# An antibody Fv against a TusA family sulfurtransferase

The target is a TusA family sulfurtransferase from Actinomycetota, and the binder is an antibody Fv. All structures and binding effects described here are computed estimates that experiments would have to confirm.

Target sequence: MCARSQRGDDAVPESQPAADQVLDCTGLQCPLPVIKTAQAIKTLSTGQVLELLATDPGVDPDMRAWTGRTGNDLVDIRKDGDVFHVLIRRVK

Starting design: VH: EVKLQESGGGLVQPGGSMKLSCVASGFTSLFVAMSWVRQSPEKGLEWVAEIAMGPHSYATHYAESVKGKFIISRDDSKSRLYLQMNSLRAEDTGIYYCVLGIFDEDPETYWGQGTSVTVSS VL: DIQLTQSPAFMAASPGEKVTITCSVSSSSSFNQVHWYQQKSETSPKPWIYGTSNLESGVPVRFSGSGSGTSYSLTISSMEAEDAATYYCQQDHGDTITFGGGTKLEIK

Computed backbone of the complex, before any changes:
């Protein structure tokens, strides 16, 4: 009777798209992380992903507002320790 | 239409104070940064201070050379940006520009015409 | 403490000459770009090139920008009299903004 060995799969986190660029805004107060994201996103190609790093918790509502207004895709917001990881795909 | 106009410059003695004003109107973006940039023959263009605005917060930042001396502020009801300058020294002499950044998907930057500040005895 | 060094500080060019102005950044960040401004006498600086290589509206196509990392340039493919001005590069790394010392470009 063969035992199923699927426990290794439990340790693999669900993958996220790799960022094409990383923008480090840790230590900056809102809304600066969003403002710098706006500057950075316009230099990316359509479909590319920016990873924003930020520590001010206001980045969550600000990024939702900004992506909603501009039509860019808010792929994910995660917090790892004190650092927010925001993934934004340029759509237009 | 975006409109920027500085005022409040002039002659002031070392150690004195002065408050600059900028009327800044004609924009509706949720995310805006307003700055003061000064220019002198000796140092060229020098960023002084910034106030950034979002729907939930303001943040201010200062160049190290003016930290503790200058205070940037804004009154949205009057569409005005201010720079309170204290403990002025000769090296603060220059033309002070109001600069507006609008940070929609296609960011835009606007400069005023400048107001002259002279710190001299 | 990011310094921008522009070279040359002064130059003159005859009509039709190719002009190159450089901007060196003292250190790299994870997201590097520079912006360029044109300033003529008695006027405020005008945004000219943004994001290293993108021309602002109304900028003649003889202008171009390029660079990466710590080295950037503004190029005029064929100098015209109206291009005589002072050009500044700018960086907005982190929560600070710094400008180059400027390059004064004159027509011969």
């Amino acid at each position: 009777m063969c035992a199923r060995s699927q426990r290794g799969d439990d340790a693999v986190p669900e993958s996220q798209p790799a960022a094409d660029q990383v923008l480090d805004c840790t230590g900056l107060q809102c809304p600066l992380p969003v403002i710098k994201t706006a500057q950075a996103i316009k230099t990316l190609s359509t479909g590319q992903v920016l990873e924003l790093l930020a520590t001010d918790p206001g980045v969550d509502p600000d990024m939702r507002a900004w992506t909603g207004r501009t039509g860019n895709d808010l792929v994910d917001i995660r917090k790892d320790g004190d650092v927010f990881h925001v993934l934004i795909r340029r759509v237009k | 239409e975006v409109k920027l106009q500085e005022s409040g410059g002039g002659l002031v003695q070392p150690g004195g104070s002065m408050k600059l004003s900028c009327v800044a109107s004609g924009f509706t973006s949720l995310f805006v940064a307003m700055s003061w940039v000064r220019q002198s023959p000796e140092k060229g263009l020098e960023w002084v201070a910034e106030i950034a605005m979002g729907p939930h917060s303001y943040a201010t930042h200062y160049a190290e050379s003016v930290k503790g001396k200058f205070i940037i502020s804004r009154d949205d009801s009057k569409s005005r940006l201010y720079l309170q300058m204290n403990s002025l020294r000769a090296e603060d002499t220059g033309i002070y520009y109001c600069v507006l950044g609008i940070f929609d998907e296609d960011p835009e930057t606007y400069w005023g015409q400048g107001t002259s500040v002279t710190v001299s005895s | 403490d990011i310094q921008l060094t522009q070279s040359p500080a002064f130059m003159a060019a005859s009509p039709g000459e190719k002009v190159t102005i450089t901007c060196s950044v003292s250190s790299s960040s994870s997201f590097n770009q520079v912006h360029w401004y044109q300033q003529k006498s008695e006027t405020s600086p005008k945004p000219w090139i943004y994001g290293t290589s993108n021309l602002e509206s109304g900028v003649p196509v003889r202008f171009s920008g390029s660079g990466s990392g710590t080295s950037y340039s503004l190029t005029i493919s064929s100098m015209e009299a109206e291009d005589a001005a002072t050009y500044y590069c700018q960086q907005d790394h982190g929560d600070t903004i710094t400008f180059g010392g400027g390059t004064k470009l004159e027509i011969k």

Residues marked HC or LC belong to the antibody's heavy or light chain, and all others belong to the target. Numbering is sequential along each chain rather than following an antibody scheme.

The starting design sits mainly across two target helices. HC Phe103 in CDR-H3 rests on Ile35, Ala38 and Gln39, while HC Phe31 in CDR-H1 lies against Pro31, Val34, Asp62 and Trp66. CDR-H2 covers the loop around Cys30. The light chain hydrogen-bonds to Lys36 and Gln39 and reaches the strand bearing Gln21 and Leu23.

Each variant is compared with the parent sequence, the best design up to that point. A substitution is carried forward only if it improves on that parent.

## 1. LC G94R

LC Gly94 in CDR-L3 hydrogen-bonds to Lys36 through its backbone. From what the model says, G94R likely diminishes binding greatly.

The arginine keeps that bond, forms a salt bridge with Asp24 and hydrogen-bonds to the backbone of Asp24 and Thr26. However, HC Phe31 loses Pro31 and Asp62, and HC Leu30 loses Arg69. Accommodating the long side chain may shift the Fv at the heavy chain's expense.

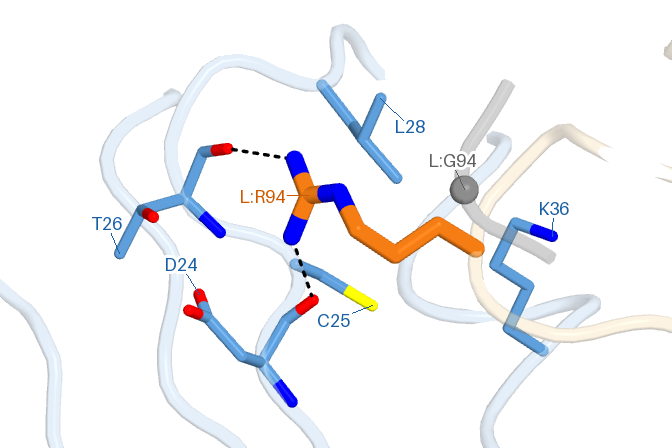
LC G94R near Asp24, Thr26 and Lys36, with the old side chain in gray, the new one in orange and target residues in blue. Each close-up shows one of several predicted models, with close polar atoms joined by dashes; the text goes by what most predictions agree on, which may be fewer bonds.

## 2. HC E105D

HC Glu105 in CDR-H3 lies against Thr70. Shortening it with E105D is a large predicted loss for binding.

The variant cannot be placed on the target with confidence. Since the charge is unchanged, reach or loop shape probably matters here.

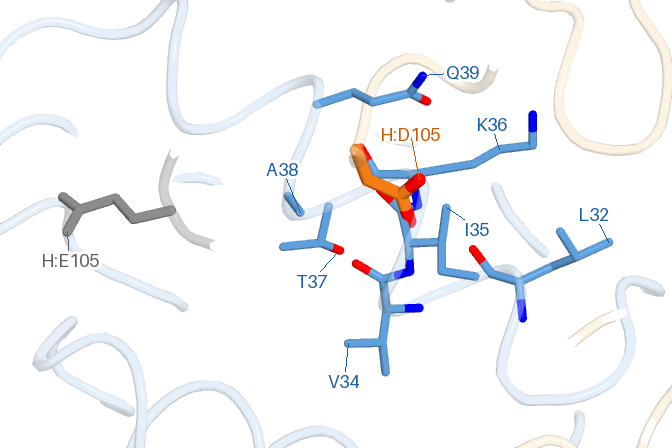
HC E105D with Ile35, Ala38 and Gln39, the variant overlaid on the parent's pose.

## 3. HC E50P

HC Glu50 in CDR-H2 only grazes Leu32. Following E50P, the target is predicted to be bound worse than by the parent sequence.

The proline makes no lasting contact. HC Ala52 and HC Phe31 lose Pro31, which HC Met53 picks up, and HC Phe31 trades Asp62 for Ala65 and Arg69. Proline's constrained backbone may distort the base of the loop.

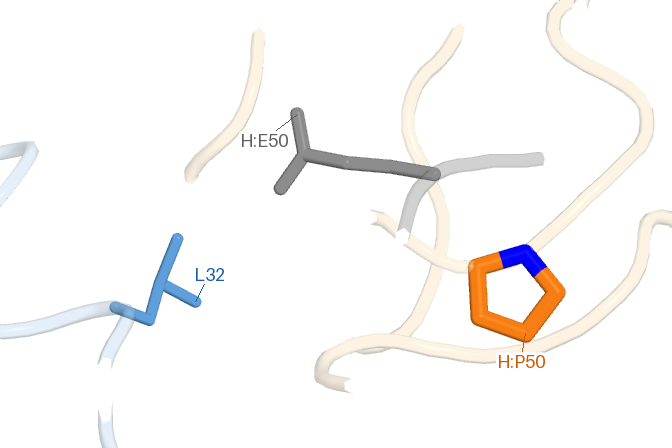
HC E50P beside Leu32.

## 4. LC D95S

LC Asp95 in CDR-L3 rests against Leu28. The model indicates that D95S likely weakens binding considerably.

The serine hardly reaches Leu28. Despite small gains elsewhere, HC Phe31 loses Pro31 and HC Ser57 no longer packs against Cys30. The larger aspartate may help seat the Fv along this target loop.

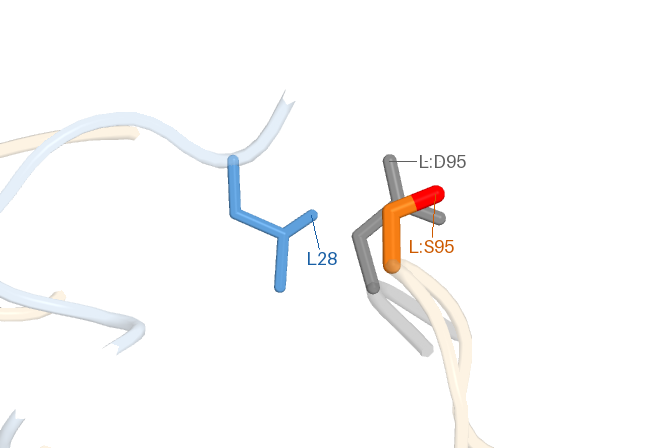
LC D95S beside Leu28.

## 5. LC F31S

LC Phe31 in CDR-L1 covers Gln21, Leu23 and Ala40, where strand meets helix. F31S is a major loss for predicted binding.

No reliable binding arrangement emerges. A small polar side chain may be a poor match for this partly hydrophobic patch.

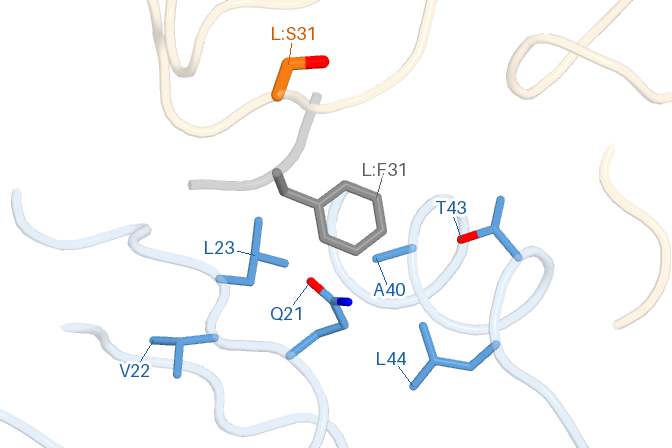
LC F31S with Gln21, Leu23 and Ala40, the variant overlaid on the parent's pose.

## 6. LC Y50F

LC Tyr50, a framework residue, lies against Lys42. Following Y50F, the target is expected to be bound better than by the parent sequence.

The phenylalanine keeps Lys42 and adds Thr43, although HC His56 loses Pro61 and Asp62, and HC Ser57 loses its hydrogen bond to the Cys30 backbone. Without the hydroxyl, the ring may settle more easily against the nonpolar parts of lysine and threonine. This variant becomes the parent sequence.

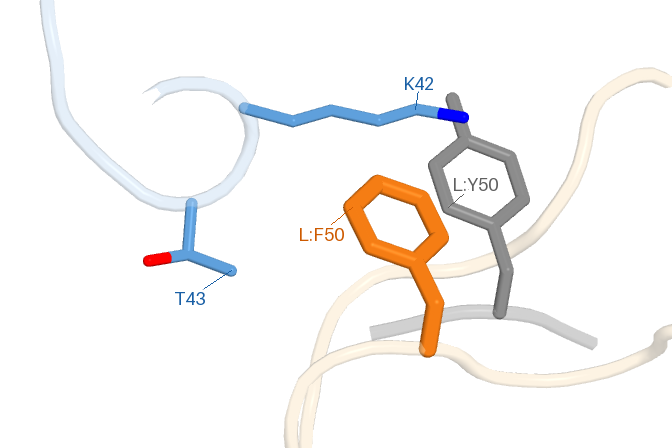
LC Y50F beside Lys42 and Thr43.

## 7. HC F103I

HC Phe103 spans Ile35, Ala38 and Gln39, and its backbone hydrogen-bonds to Trp66. According to the model, F103I likely diminishes binding.

The isoleucine retains only Ile35. Although hydrophobic, it apparently cannot cover the helix face as the broad aromatic ring does.

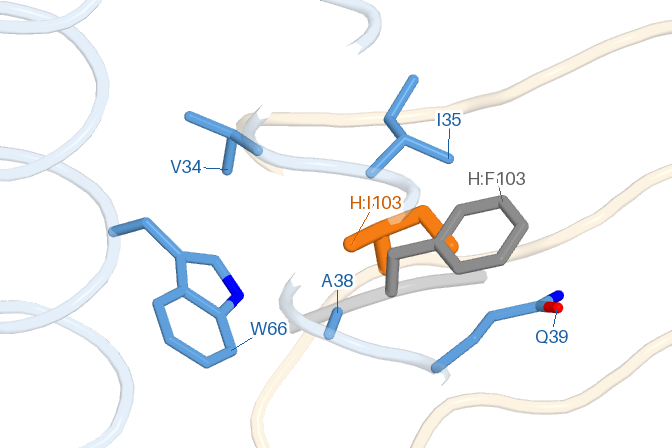
HC F103I with Ile35, Ala38, Gln39 and Trp66.

## 8. HC T28R

In the current parent, HC Thr28 in CDR-H1 hydrogen-bonds to Arg69 through its backbone. T28R is a steep computed loss for binding.

The variant finds no well-defined position on the target. A long, positively charged side chain may crowd or repel Arg69.

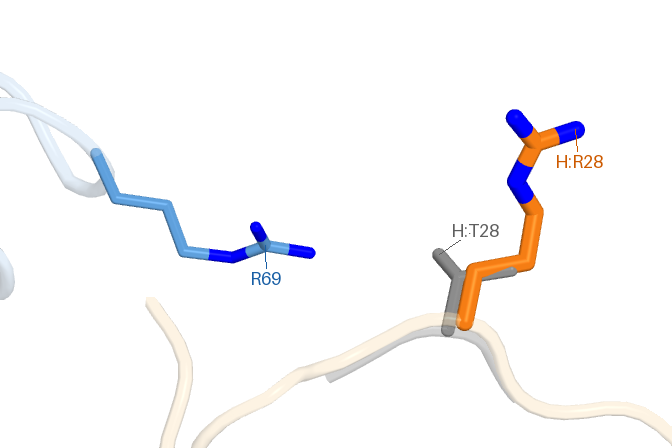
HC T28R beside Arg69.

## 9. LC F31L

LC Phe31 now rests on Gln21 and Leu23. Following F31L, the target is predicted to be bound far worse than by the parent sequence.

The leucine has no persistent contact with the target. As with serine, losing the ring's coverage may contribute, and hydrophobicity alone does not appear to replace it.

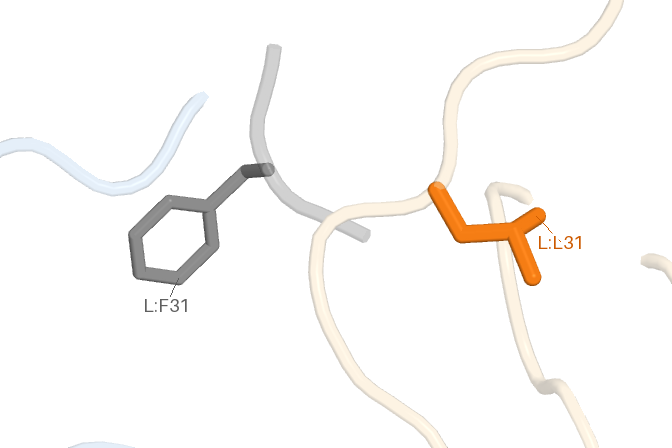
LC F31L, with the parent overlaid on the new pose and no target residue near enough to draw.

## 10. HC V32F

HC Val32 in CDR-H1 brushes Ile35. From what the model says, V32F likely reduces binding sharply.

No convincing complex is predicted. The light contact does not seem to mean spare room, and the ring may disturb the loop that carries neighboring HC Phe31.

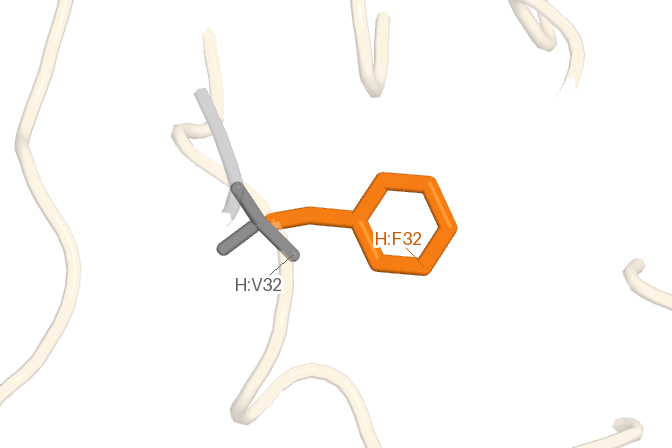
HC V32F, with the variant overlaid on the parent's pose and no target residue near enough to draw.

## 11. HC D104A

HC Asp104 in CDR-H3 lies against Arg69 and forms a salt bridge with it. D104A is a large predicted loss for binding.

The variant's placement becomes uncertain. Alanine offers Arg69 no countercharge, which suggests that the ion pair helps anchor CDR-H3.

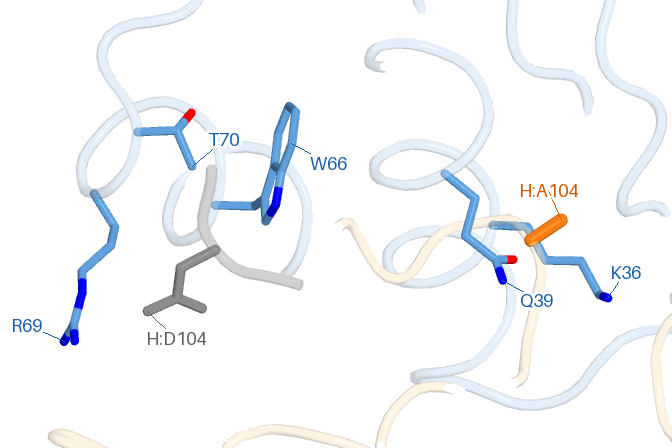
HC D104A with Trp66, Arg69 and Thr70, the variant overlaid on the parent's pose.

## 12. HC M53L

HC Met53 in CDR-H2 makes glancing contact with Pro31 and Ile35. Following M53L, the target is expected to be bound better than by the parent sequence.

The leucine itself only skims Pro31. However, HC His56 regains Pro61 and its hydrogen bond to Asp62, while HC Pro107 moves from Ala38 to Gln39. The benefit may be indirect, with the less flexible side chain steadying CDR-H2. The new parent sequence carries both LC Y50F and HC M53L.

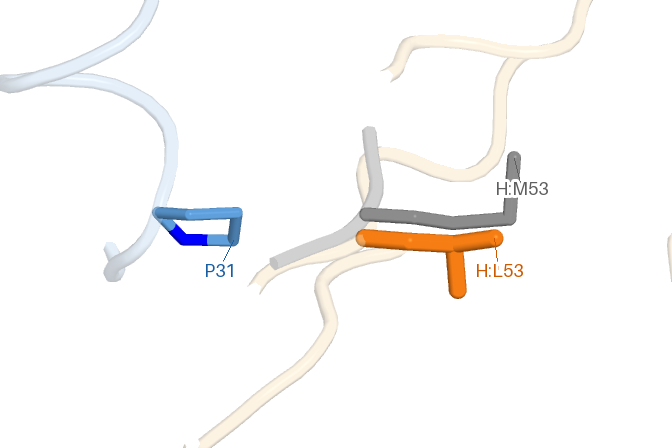
HC M53L beside Pro31.

## 13. HC F31L

HC Phe31 nestles among Pro31, Val34, Asp62 and Trp66. The model suggests that F31L likely diminishes binding greatly.

The leucine touches only Val34 and Ile35, and both HC Thr28 and HC Leu30 lose their hold on Arg69. The ring probably bridges the two helices and positions the rest of CDR-H1.

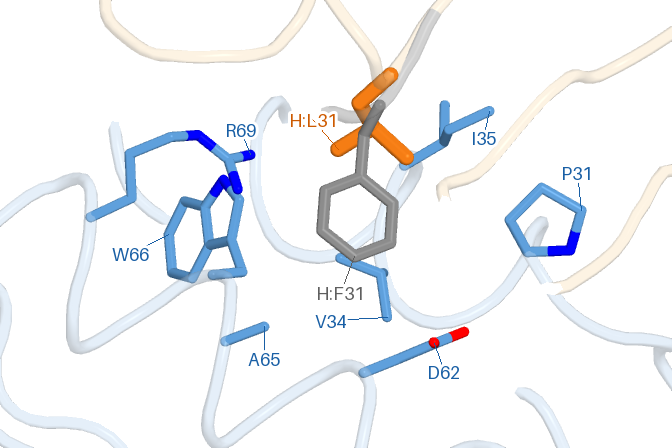
HC F31L with Pro31, Val34, Ile35, Asp62 and Trp66.

## 14. HC F103L

HC Phe103 still covers Ile35, Ala38 and Gln39, with its backbone bonded to Trp66. F103L is a heavy loss for predicted binding.

The leucine keeps all but Gln39. HC Glu105 gains a salt bridge with Arg69, but HC Thr28 loses a hydrogen bond to that residue and HC His56 leaves Pro61 and Asp62. Both aliphatic replacements point to a preference for the ring, though local contacts do not explain why leucine, which preserves more of them, suffers the larger drop.

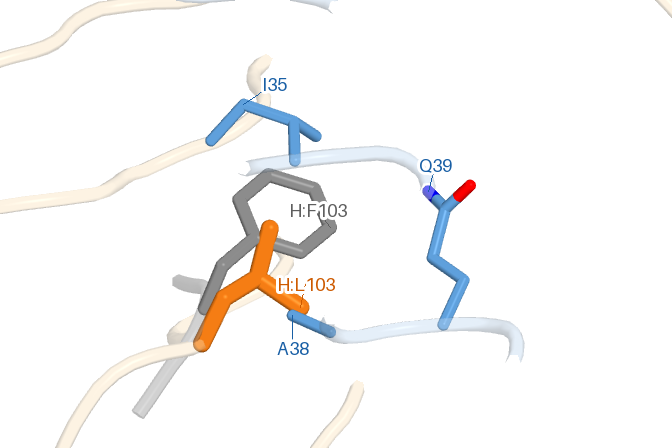
HC F103L with Ile35, Ala38 and Gln39.

## 15. LC F31I

In this parent, LC Phe31 contacts Gln21, Leu23, Ala40 and Thr43. Following F31I, the target is predicted to be bound about as well as by the parent sequence, which is retained.

Like leucine earlier, the isoleucine makes no stable contact, so the contacts do not explain their different outcomes. The ring is evidently not always required, and isoleucine's shape or the intervening HC M53L could account for the tolerance.

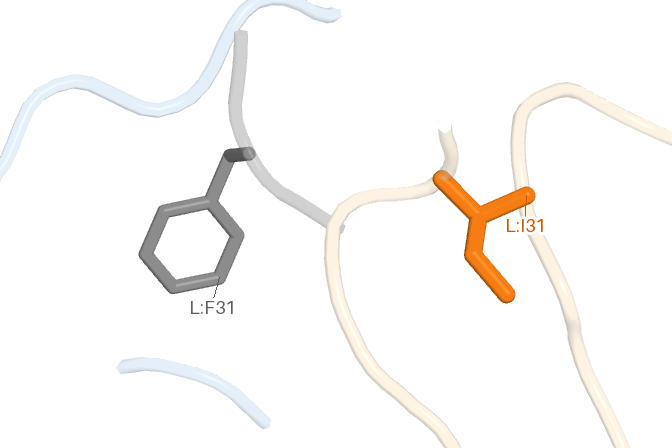
LC F31I, with the parent overlaid on the new pose and no target residue near enough to draw.

## 16. HC F31M

The HC Phe31 ring joins Pro31 and Val34 on one side to Asp62 and Trp66 on the other. By the model's account, F31M likely weakens binding substantially.

The methionine reaches Val34, Ile35 and Trp66 but misses Pro31 and Asp62. HC Leu30 and the HC Thr28 backbone lose Arg69, and HC Asp106 loses its salt bridge with Lys42. Together with leucine, this suggests that the site needs a flat, rigid ring.

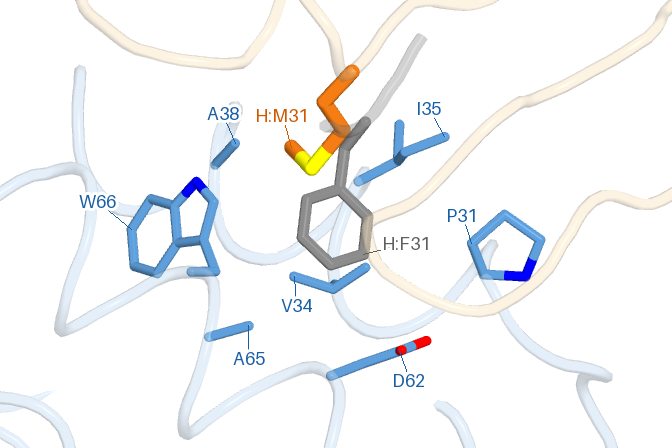
HC F31M with Pro31, Val34, Ile35, Asp62 and Trp66.

## 17. HC H56Y

HC His56 in CDR-H2 rests on Pro61 and hydrogen-bonds to Asp62. H56Y is roughly binding-neutral in the prediction, and the parent sequence stays.

The tyrosine packs against both residues without the hydrogen bond, while HC Ser57 loses its packing on Cys30 and HC His61 loses Leu32. The larger ring's coverage may offset these losses.

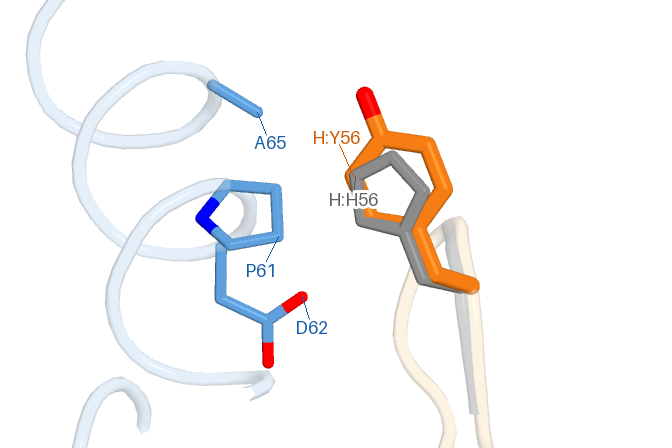
HC H56Y with Pro61, Asp62 and Ala65.

## The final design and what the target favors

The best design combines LC Y50F and HC M53L. Its interface is modelled with confidence, and it is predicted to bind far better than the starting design.

Final design: VH: EVKLQESGGGLVQPGGSMKLSCVASGFTSLFVAMSWVRQSPEKGLEWVAEIALGPHSYATHYAESVKGKFIISRDDSKSRLYLQMNSLRAEDTGIYYCVLGIFDEDPETYWGQGTSVTVSS VL: DIQLTQSPAFMAASPGEKVTITCSVSSSSSFNQVHWYQQKSETSPKPWIFGTSNLESGVPVRFSGSGSGTSYSLTISSMEAEDAATYYCQQDHGDTITFGGGTKLEIK

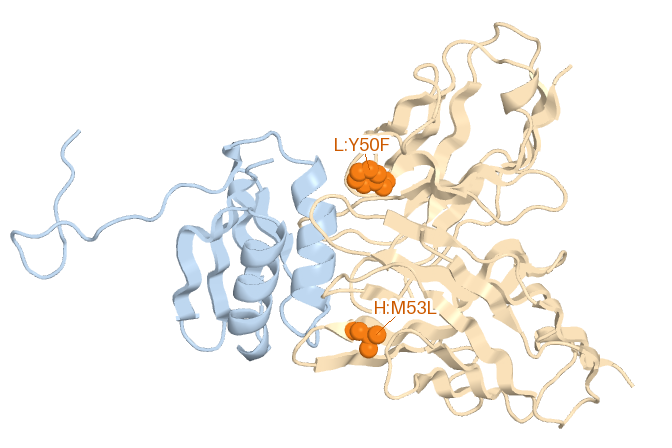
The final complex, with the target in pale blue, the binder in pale orange and the side chains that differ from the start as orange spheres.

The predictions favor an aromatic core, with HC Phe31 between Pro31 and Trp66 and HC Phe103 across Ile35, Ala38 and Gln39. Around it, acidic residues meet the target's positive charges: HC Asp104 pairs with Arg69, and HC Asp106, never substituted, pairs with Lys42. Glutamate is preferred to aspartate at HC 105, and CDR-L3 fares best with LC Gly94 and LC Asp95 intact.

At the margins, the predictions favor modest nonpolar changes, namely phenylalanine at LC 50 against Lys42 and leucine at HC 53 near Pro31. HC 56 accepts histidine or tyrosine. LC 31 accepts phenylalanine or isoleucine, whereas serine and leucine fare poorly in earlier parents.

The predictions disfavor aliphatic replacements for the core rings, removal of the charge at HC 104, arginine at HC 28 or LC 94, phenylalanine at HC 32 and proline at HC 50. New local contacts appear to be worth little when they come at the cost of the heavy chain's fit.